Editing a nanobody against Cse2/CasB

The target is the type I-E CRISPR-associated protein Cse2/CasB, possibly just one domain of it.

Target sequence: MGITKSSLEKNPESCQALLTWWRDLDNNRGDRADLRRCHNTVEVVFNPAYHKLWLSLNKLGFGNRDSVALIAGVLVHVKNNQSGESFAAQMASVKDGSNAQVSGLRFKRLLKIKDKEKLFSSIVRIVKLMNGNVNVCNLANSLYWWNDITRKEWAYSYYEKAPGTKS

Starting nanobody, numbered sequentially rather than by an antibody scheme: QVQLQESGGGLVQAGGSLRLSCAASGSIFSVFSTDWDRQAPGKQRELVATIFWIGVADYADSVKGRFTISRDNAKNTVYLQMNSLKPEDTAVYYCNAEIEVSILKLTDYWGQGTQVTVSS

Computed backbone of the complex, before any changes:
């Protein structure tokens, strides 16, 4: 059992650092535009905005460079921070009519991705499909800790929210 | 060690039905999900149906309403009931299960595939 794993989301300092960085992208539109054009984490790590984020998170104990690069490259596509539900639950939320924003089959395809590099493009597409309305800190924590525990937690959250089963 | 065995494929006329089985054997802690994929000659493999441990299922649009995925936990077997079959359903069907082999670790297992041929 042991020690609770460190959470970017539940740690108020790291969630605030993420939100401050994300909001500050509006004050440096050149860096934001360049970041939005990145296709992979290798391109992300050359952006000054990435280094600023990494410095902030590293001093809080979240220093994995590849994970932070993934976070930076994805979060630049977020338009609005929507707290109150996990990112997985947001994917299952009804957009129009009776269907989840992200279909169950598309969600399953996302869950099959274990490689963070392949995850990059898929998550960016999902964020865009959701019109940039995502829980910033929850998404970032999931990307930092992209492992089997996170994937199981996502499945629980998605299917607790998804339009229900009939009898 | 875990092994998956598909069965139930064959030749059927359009409009007919088949039931595919994916039987899991070996030491299984829990099954997170089971999928059926299919691959027609010259085409990419596509996800056809999935069922999670909680019993919730999802389907590709092309088979919705015609195919039903189900599971029998007592037999460690997942079924794909395929009704109203069309020539376009002709493919090799693969079972893929993601199984919890130890706490915090999910491992993918694949069957060898079973041929389904639908004649017009």
């Amino acid at each position: 059992m042991g020690i609770t794993k460190s959470s970017l989301e539940k740690n108020p300092e790291s969630c605030q650092a993420l939100l401050t960085w994300w909001r500050d992208l509006d004050n440096n539109r050149g860096d934001r535009a360049d970041l939005r054009r990145c296709h992979n984490t290798v391109e992300v790590v050359f952006n000054p905005a990435y280094h600023k984020l990494w410095l902030s998170l590293n001093k809080l104990g979240f220093g994995n460079r590849d994970s932070v690069a993934l976070i930076a490259g994805v979060l630049v596509h977020v338009k609005n921070n929507q707290s109150g539900e996990s990112f997985a639950a947001q994917m299952a939320s009804v957009k129009d009519g009776s269907n989840a924003q992200v279909s169950g089959l598309r969600f399953k395809r996302l869950l099959k991705i274990k490689d963070k590099e392949k995850l990059f493009s898929s998550i960016v597409r999902i964020v865009k499909l959701m019109n940039g309305n995502v829980n910033v800190c929850n998404l970032a924590n999931s990307l930092y800790w992209w492992n089997d525990i996170t994937r199981k937690e996502w499945a629980y959250s998605y299917y607790e929210k998804a339009p229900g089963t009939k009898s | 060690q875990v092994q998956l065995q598909e069965s139930g494929g064959g030749l059927v006329q359009a409009g007919g039905s088949l039931r595919l089985s994916c039987a899991a054997s070996g030491s299984i802690f829990s099954v997170f999900s089971t999928d059926w994929d299919r691959q027609a000659p010259g085409k990419q493999r596509e996800l056809v149906a999935t069922i999670f441990w909680i019993g919730v299922a999802d389907y590709a649009d092309s088979v919705k309403g015609r195919f039903t995925i189900s599971r029998d936990n007592a037999k460690n077997t997942v079924y794909l009931q395929m009704n109203s079959l069309k020539p376009e359903d002709t493919a090799v069907y693969y079972c893929n299960a993601e199984i919890e082999v130890s706490i915090l670790k999910l491992t993918d297992y694949w069957g060898q595939g079973t041929q389904v041929t639908v004649s017009s």

Every structure and every effect on binding here is computed, not measured.

Step 1. The nanobody gets F32Q in CDR1 and E100Y in CDR3. F32 packs against target K152 and A155, and E100 forms a salt bridge with that lysine. The variant is predicted to bind far less strongly. It has no reliable pose, so its contacts are unknown. Giving up a hydrophobic ring and a complementary charge around the same lysine may be too much at once.

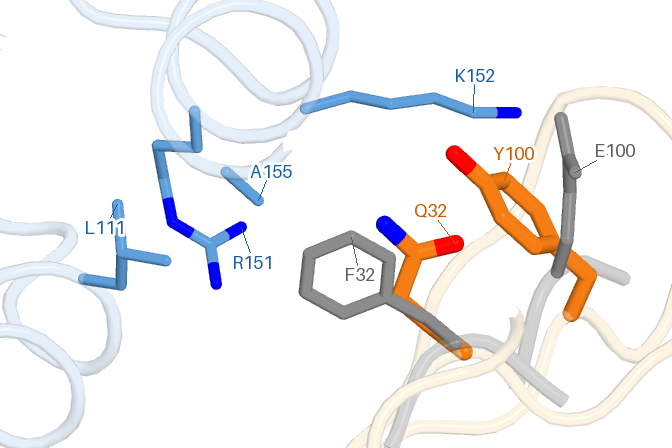
F32Q and E100Y near target K152 and A155, with old side chains in gray, new ones in orange and target residues in blue. Here and below, any dashes link polar atoms that lie close in one sampled model; some don't hold up in repeat predictions, and the text doesn't count them.

Step 2. Next are D58I in CDR2 and E98D in CDR3. D58 rests on target G104 and hydrogen-bonds to Y159, while E98 pairs with target K114 and R151. Introducing these edits is expected to lower binding. I58 touches target G104, L105 and Y159 but cannot supply the hydrogen bond, and the shorter D98 reaches only R151. Either lost polar contact could be responsible.

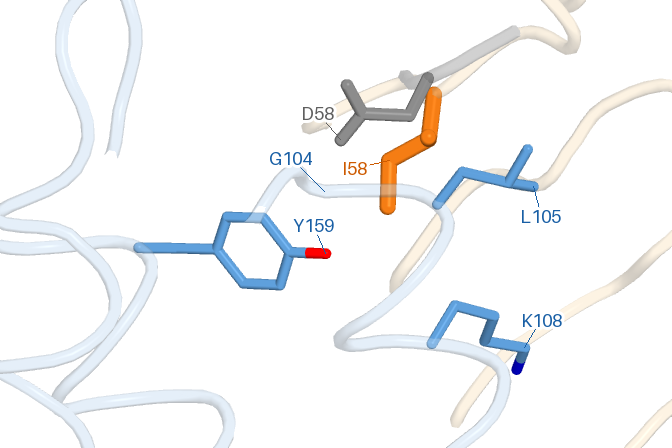
D58I with target G104, L105, K108 and Y159.

Step 3. S33E changes a CDR1 serine that hydrogen-bonds to target K108, and D58L changes the aspartate beside target G104 and Y159. When they enter the template, still the starting design, predicted binding is greatly weakened. The new contacts look attractive: E33 pairs with target K108 and K112, and L58 packs on G104, L105, K108 and Y159. However, the hydrogen bond to Y159 goes, nanobody L47 leaves target L105, and nanobody N96 loses its hydrogen bond to target K112. The new side chains may be disrupting an existing fit.

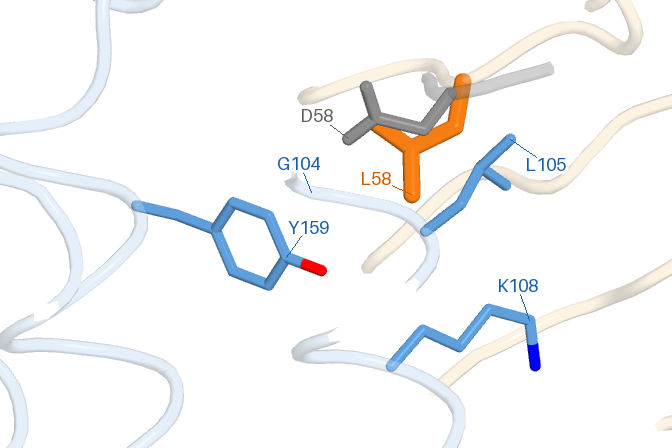
D58L with target G104, L105, K108 and Y159.

Step 4. D35W replaces the CDR1 aspartate paired with target K108 and K112. L106Y replaces a CDR3 leucine that packs on target D148 and K152 and hydrogen-bonds to D148 through its backbone. This variant probably binds much less strongly. The model cannot place it with confidence; lost charge pairing and crowding by the large rings are both plausible causes.

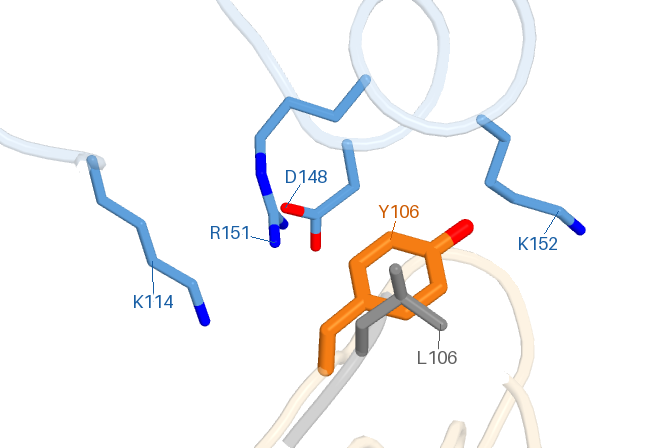
L106Y laid onto the earlier design's pose, with target K114, D148, R151 and K152.

Step 5. I54F changes a CDR2 residue lying against target Y159, and K105S changes a CDR3 lysine that only grazes target D148. Introducing the pair is predicted to raise binding, and it becomes the template. F54 spreads across target A155, Y156 and Y159, while S105 stays marginal. Nanobody T50 also gains a hydrogen bond to target K108, and nanobody F52 reaches A155. A ring likely covers this tyrosine-rich helix face better, though removing a positive charge near a lysine-rich surface could also help.

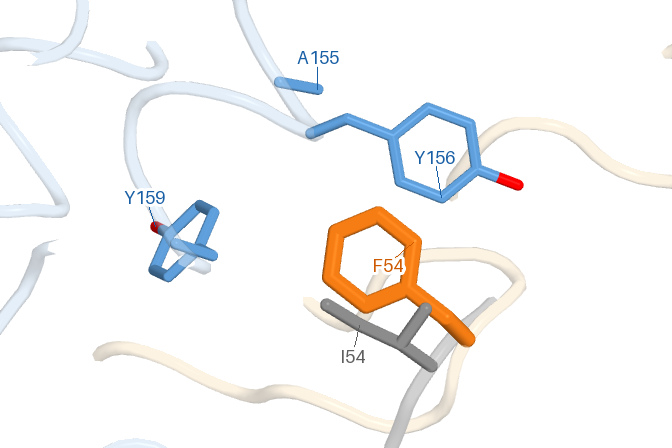
I54F with target A155, Y156 and Y159.

Step 6. The edits are T50N in CDR2 and L104I in CDR3. T50 packs on and hydrogen-bonds to target K108, and L104 touches target I149. With these in the template, computed binding is severely weakened. No dependable pose emerges. Both swaps look conservative, but asparagine lacks threonine's methyl group and isoleucine branches closer to the backbone, so shape may matter at either site.

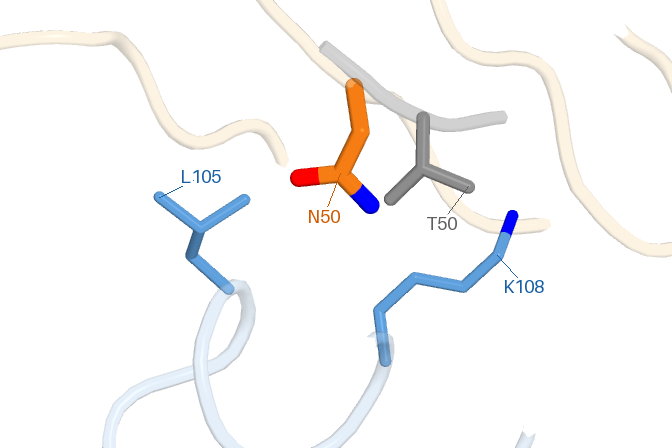
T50N with target L105 and K108.

Step 7. D35G removes the carboxylate facing target K108 and K112. F52Y adds a hydroxyl to the CDR2 ring nestled among target K108, L111, A155 and Y159. The variant is expected to bind far less strongly. Its placement is uncertain. The lysines would lose an acidic partner, and the hydroxyl might sit badly in a largely nonpolar pocket.

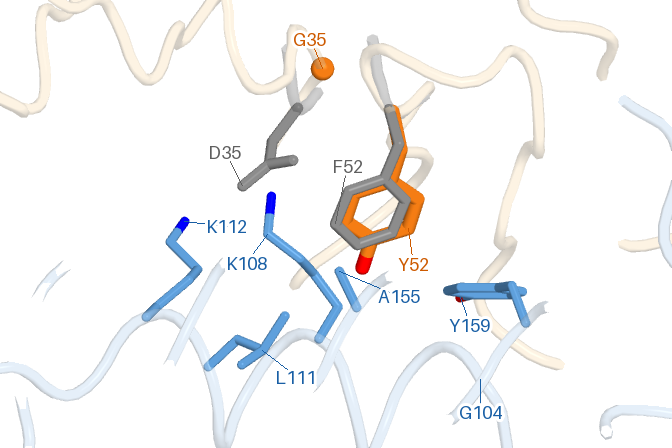
F52Y and D35G laid onto the earlier design's pose, with target G104, K108, L111, K112, A155 and Y159.

Step 8. S33D and D58Q alter the residues that hydrogen-bond to target K108 and Y159, respectively. Introducing them is predicted to lower binding sharply. There is no trustworthy pose to inspect. As in step 3, an acid at 33 might crowd the acidic nanobody D35. Every replacement of D58 so far also fares poorly, but always alongside another edit.

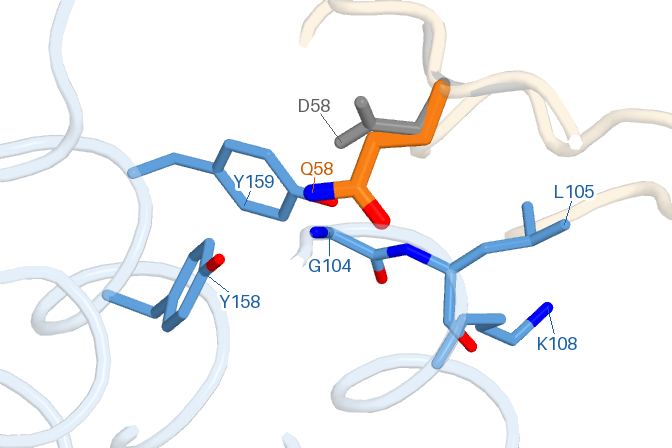
D58Q laid onto the earlier design's pose, with target G104, L105, K108, Y158 and Y159.

Step 9. D35Q and T50G both change neighbors of target K108, with D35 also pairing with K112. When they go into the template, modelled binding is greatly weakened. The complex is too uncertain to read contacts from. Glutamine is polar but neutral and glycine has no side chain, so K108 presumably loses both charge pairing and packing.

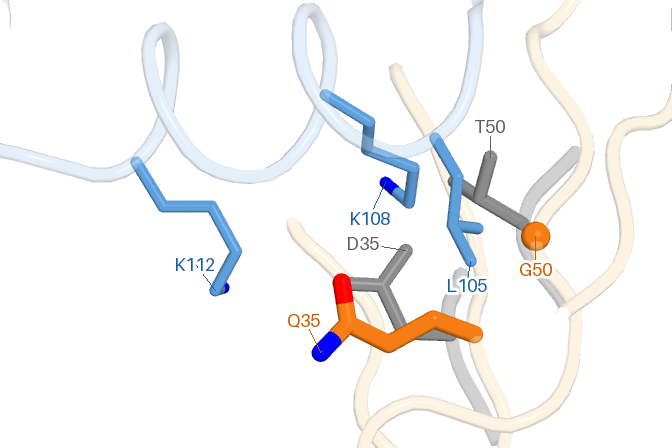
D35Q and T50G with target L105, K108 and K112.

Step 10. CDR2 receives W53F and Y59L. W53 packs on target K152, A155 and Y156 and hydrogen-bonds to Y156, while Y59 merely brushes target L105. This variant probably binds about as strongly, and the template stays. F53 has no consistent contact, L59 remains peripheral, and nanobody I103 gains a backbone hydrogen bond to target K152. Either that compensates, or the tryptophan contributes less than its contacts suggest.

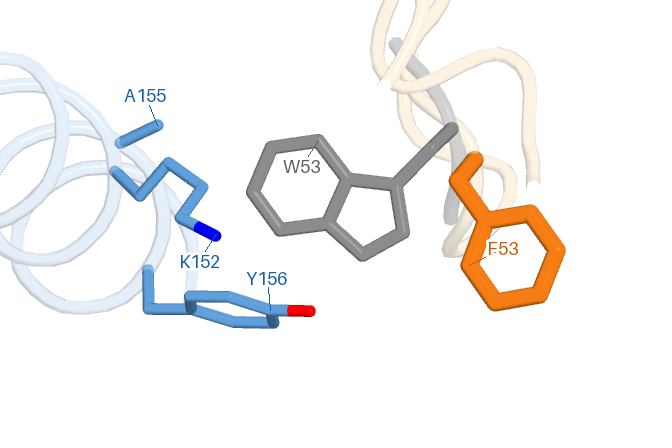
W53F with target K152, A155 and Y156.

Step 11. W53S replaces the same tryptophan on target K152, A155 and Y156, and E100Y replaces the glutamate paired with K152. Introducing both is expected to lower binding. S53 hardly reaches target Y156, and Y100 only skims K152. Since step 10 tolerates losing the tryptophan's contacts, the missing salt bridge is the likelier cause.

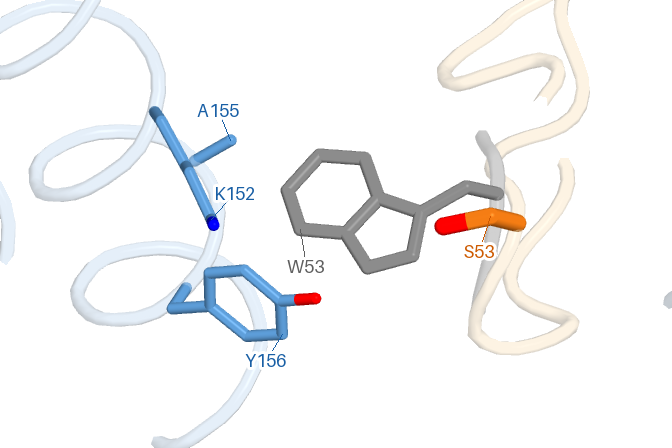
W53S with target K152, A155 and Y156.

Step 12. The edits are F32W and L104T. In this template, F32 packs on target K152 and L104 on target I149. When they are introduced, predicted binding is improved, and the variant becomes the template. W32 covers target K152 and Y156, T104 stays on I149, and nanobody I103 makes a backbone hydrogen bond to K152. Meanwhile nanobody W53 leaves target A155, and nanobody E98 loses target K114. The larger ring may be taking over part of W53's surface, but its effect cannot be separated from the threonine's.

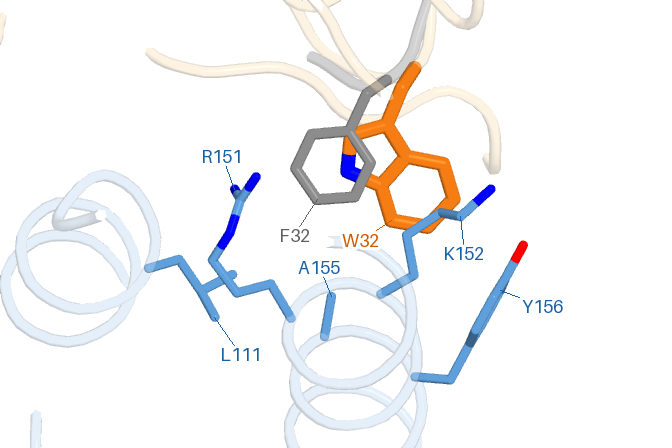
F32W with target L111, R151, K152, A155 and Y156.

Step 13. S33A removes the hydroxyl bonded to target K108, and E100D shortens the acid paired with target K152. The variant is predicted to bind about as strongly and is not carried forward. A33 scarcely touches K108, but D100 keeps the salt bridge. Nanobody D108 picks up target K112, while nanobody D58 and I103 lose contacts with target Y159 and K152, respectively. Small size at 33 and negative charge at 100 seem to matter more than the exact residues.

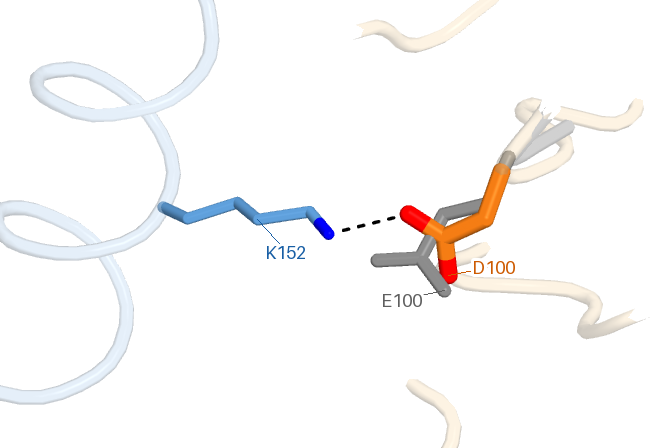
E100D with target K152.

Step 14. F29S changes a CDR1 residue with no stable target contact, and W53S changes a tryptophan that now only grazes target Y156. Introducing them is expected to raise binding, and this becomes the template. Neither serine makes a lasting contact. Framework D37 of the nanobody gains a salt bridge to target K112 and E98 regains target K114, while W32 lets go of target Y156 and N96 of K112. The edited sites' contacts do not explain the gain, though shedding bulk may let the loops settle. Unlike in step 11, W53S here comes with E100 intact and W32 present.

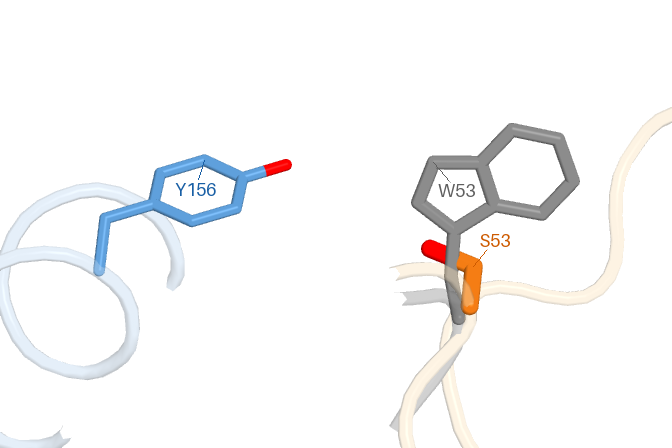
W53S with target Y156.

Step 15. CDR3 gets L106I and D108R. L106 packs on target D148 and K152, with a backbone hydrogen bond to D148, and D108 pairs with target K114. With these in the template, computed binding is greatly weakened. The pose shifts: I106 keeps only its packing on D148, R108 finds no stable partner, and nanobody W32 and L47 come off target A155 and R109, respectively. Repulsion between the arginine and K114 is a likely cause, and the altered branching at 106 may add to it.

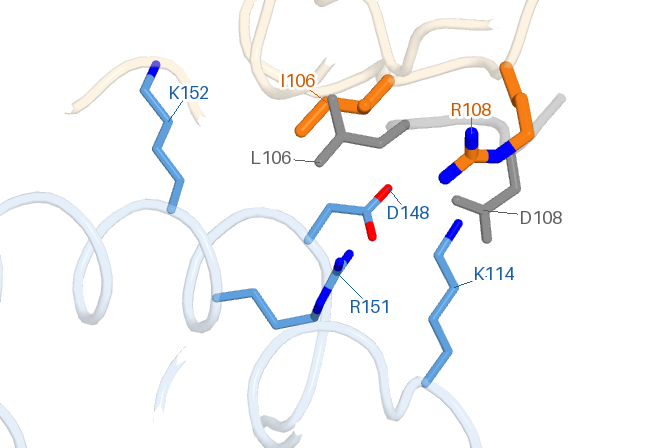
L106I and D108R with target K114, D148, R151 and K152.

The best design overall comes from step 14 and carries F29S, F32W, W53S, I54F, L104T and K105S. Its modelled interface is confident, and it is predicted to bind far better than the start.

Final sequence: QVQLQESGGGLVQAGGSLRLSCAASGSISSVWSTDWDRQAPGKQRELVATIFSFGVADYADSVKGRFTISRDNAKNTVYLQMNSLKPEDTAVYYCNAEIEVSITSLTDYWGQGTQVTVSS

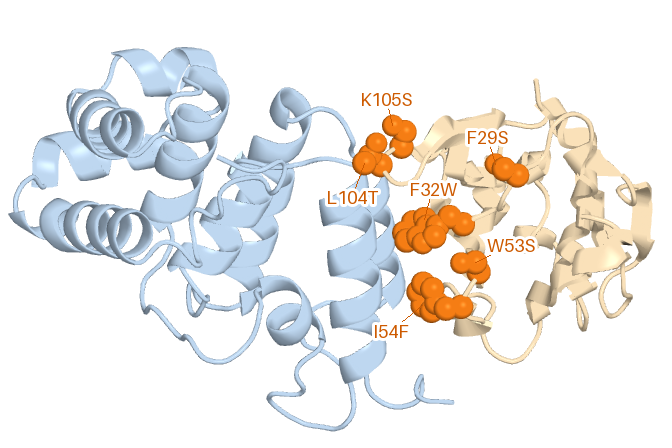
The whole final complex, with the target in pale blue, the nanobody in pale orange and side chains that differ from the start as orange spheres.

So what does this target want? Because the edits come in pairs, individual preferences are inferences, but the predictions favor acids facing its basic residues. Nanobody D35 meets target K108 and K112, D37 meets K112, E98 meets K114 and R151, D108 meets K114, and either acid at 100 meets K152.

They also favor aromatic rings along the target helix running from K152 to Y159, supplied by nanobody W32, F52 and F54, with V56 alongside. Nanobody L47 and T50 pack around target K108, D58 sits by target G104 and L105, and T104 and L106 hold CDR3 against target I149 and D148. Position 33 appears to suit a small residue, and serine suffices at 29, 53 and 105.

The predictions argue against neutralizing or reversing the interface acids, adding an acid at 33, and assuming that similar residues are interchangeable at 50, 52 or 106. Extra contacts alone do not guarantee better predicted binding.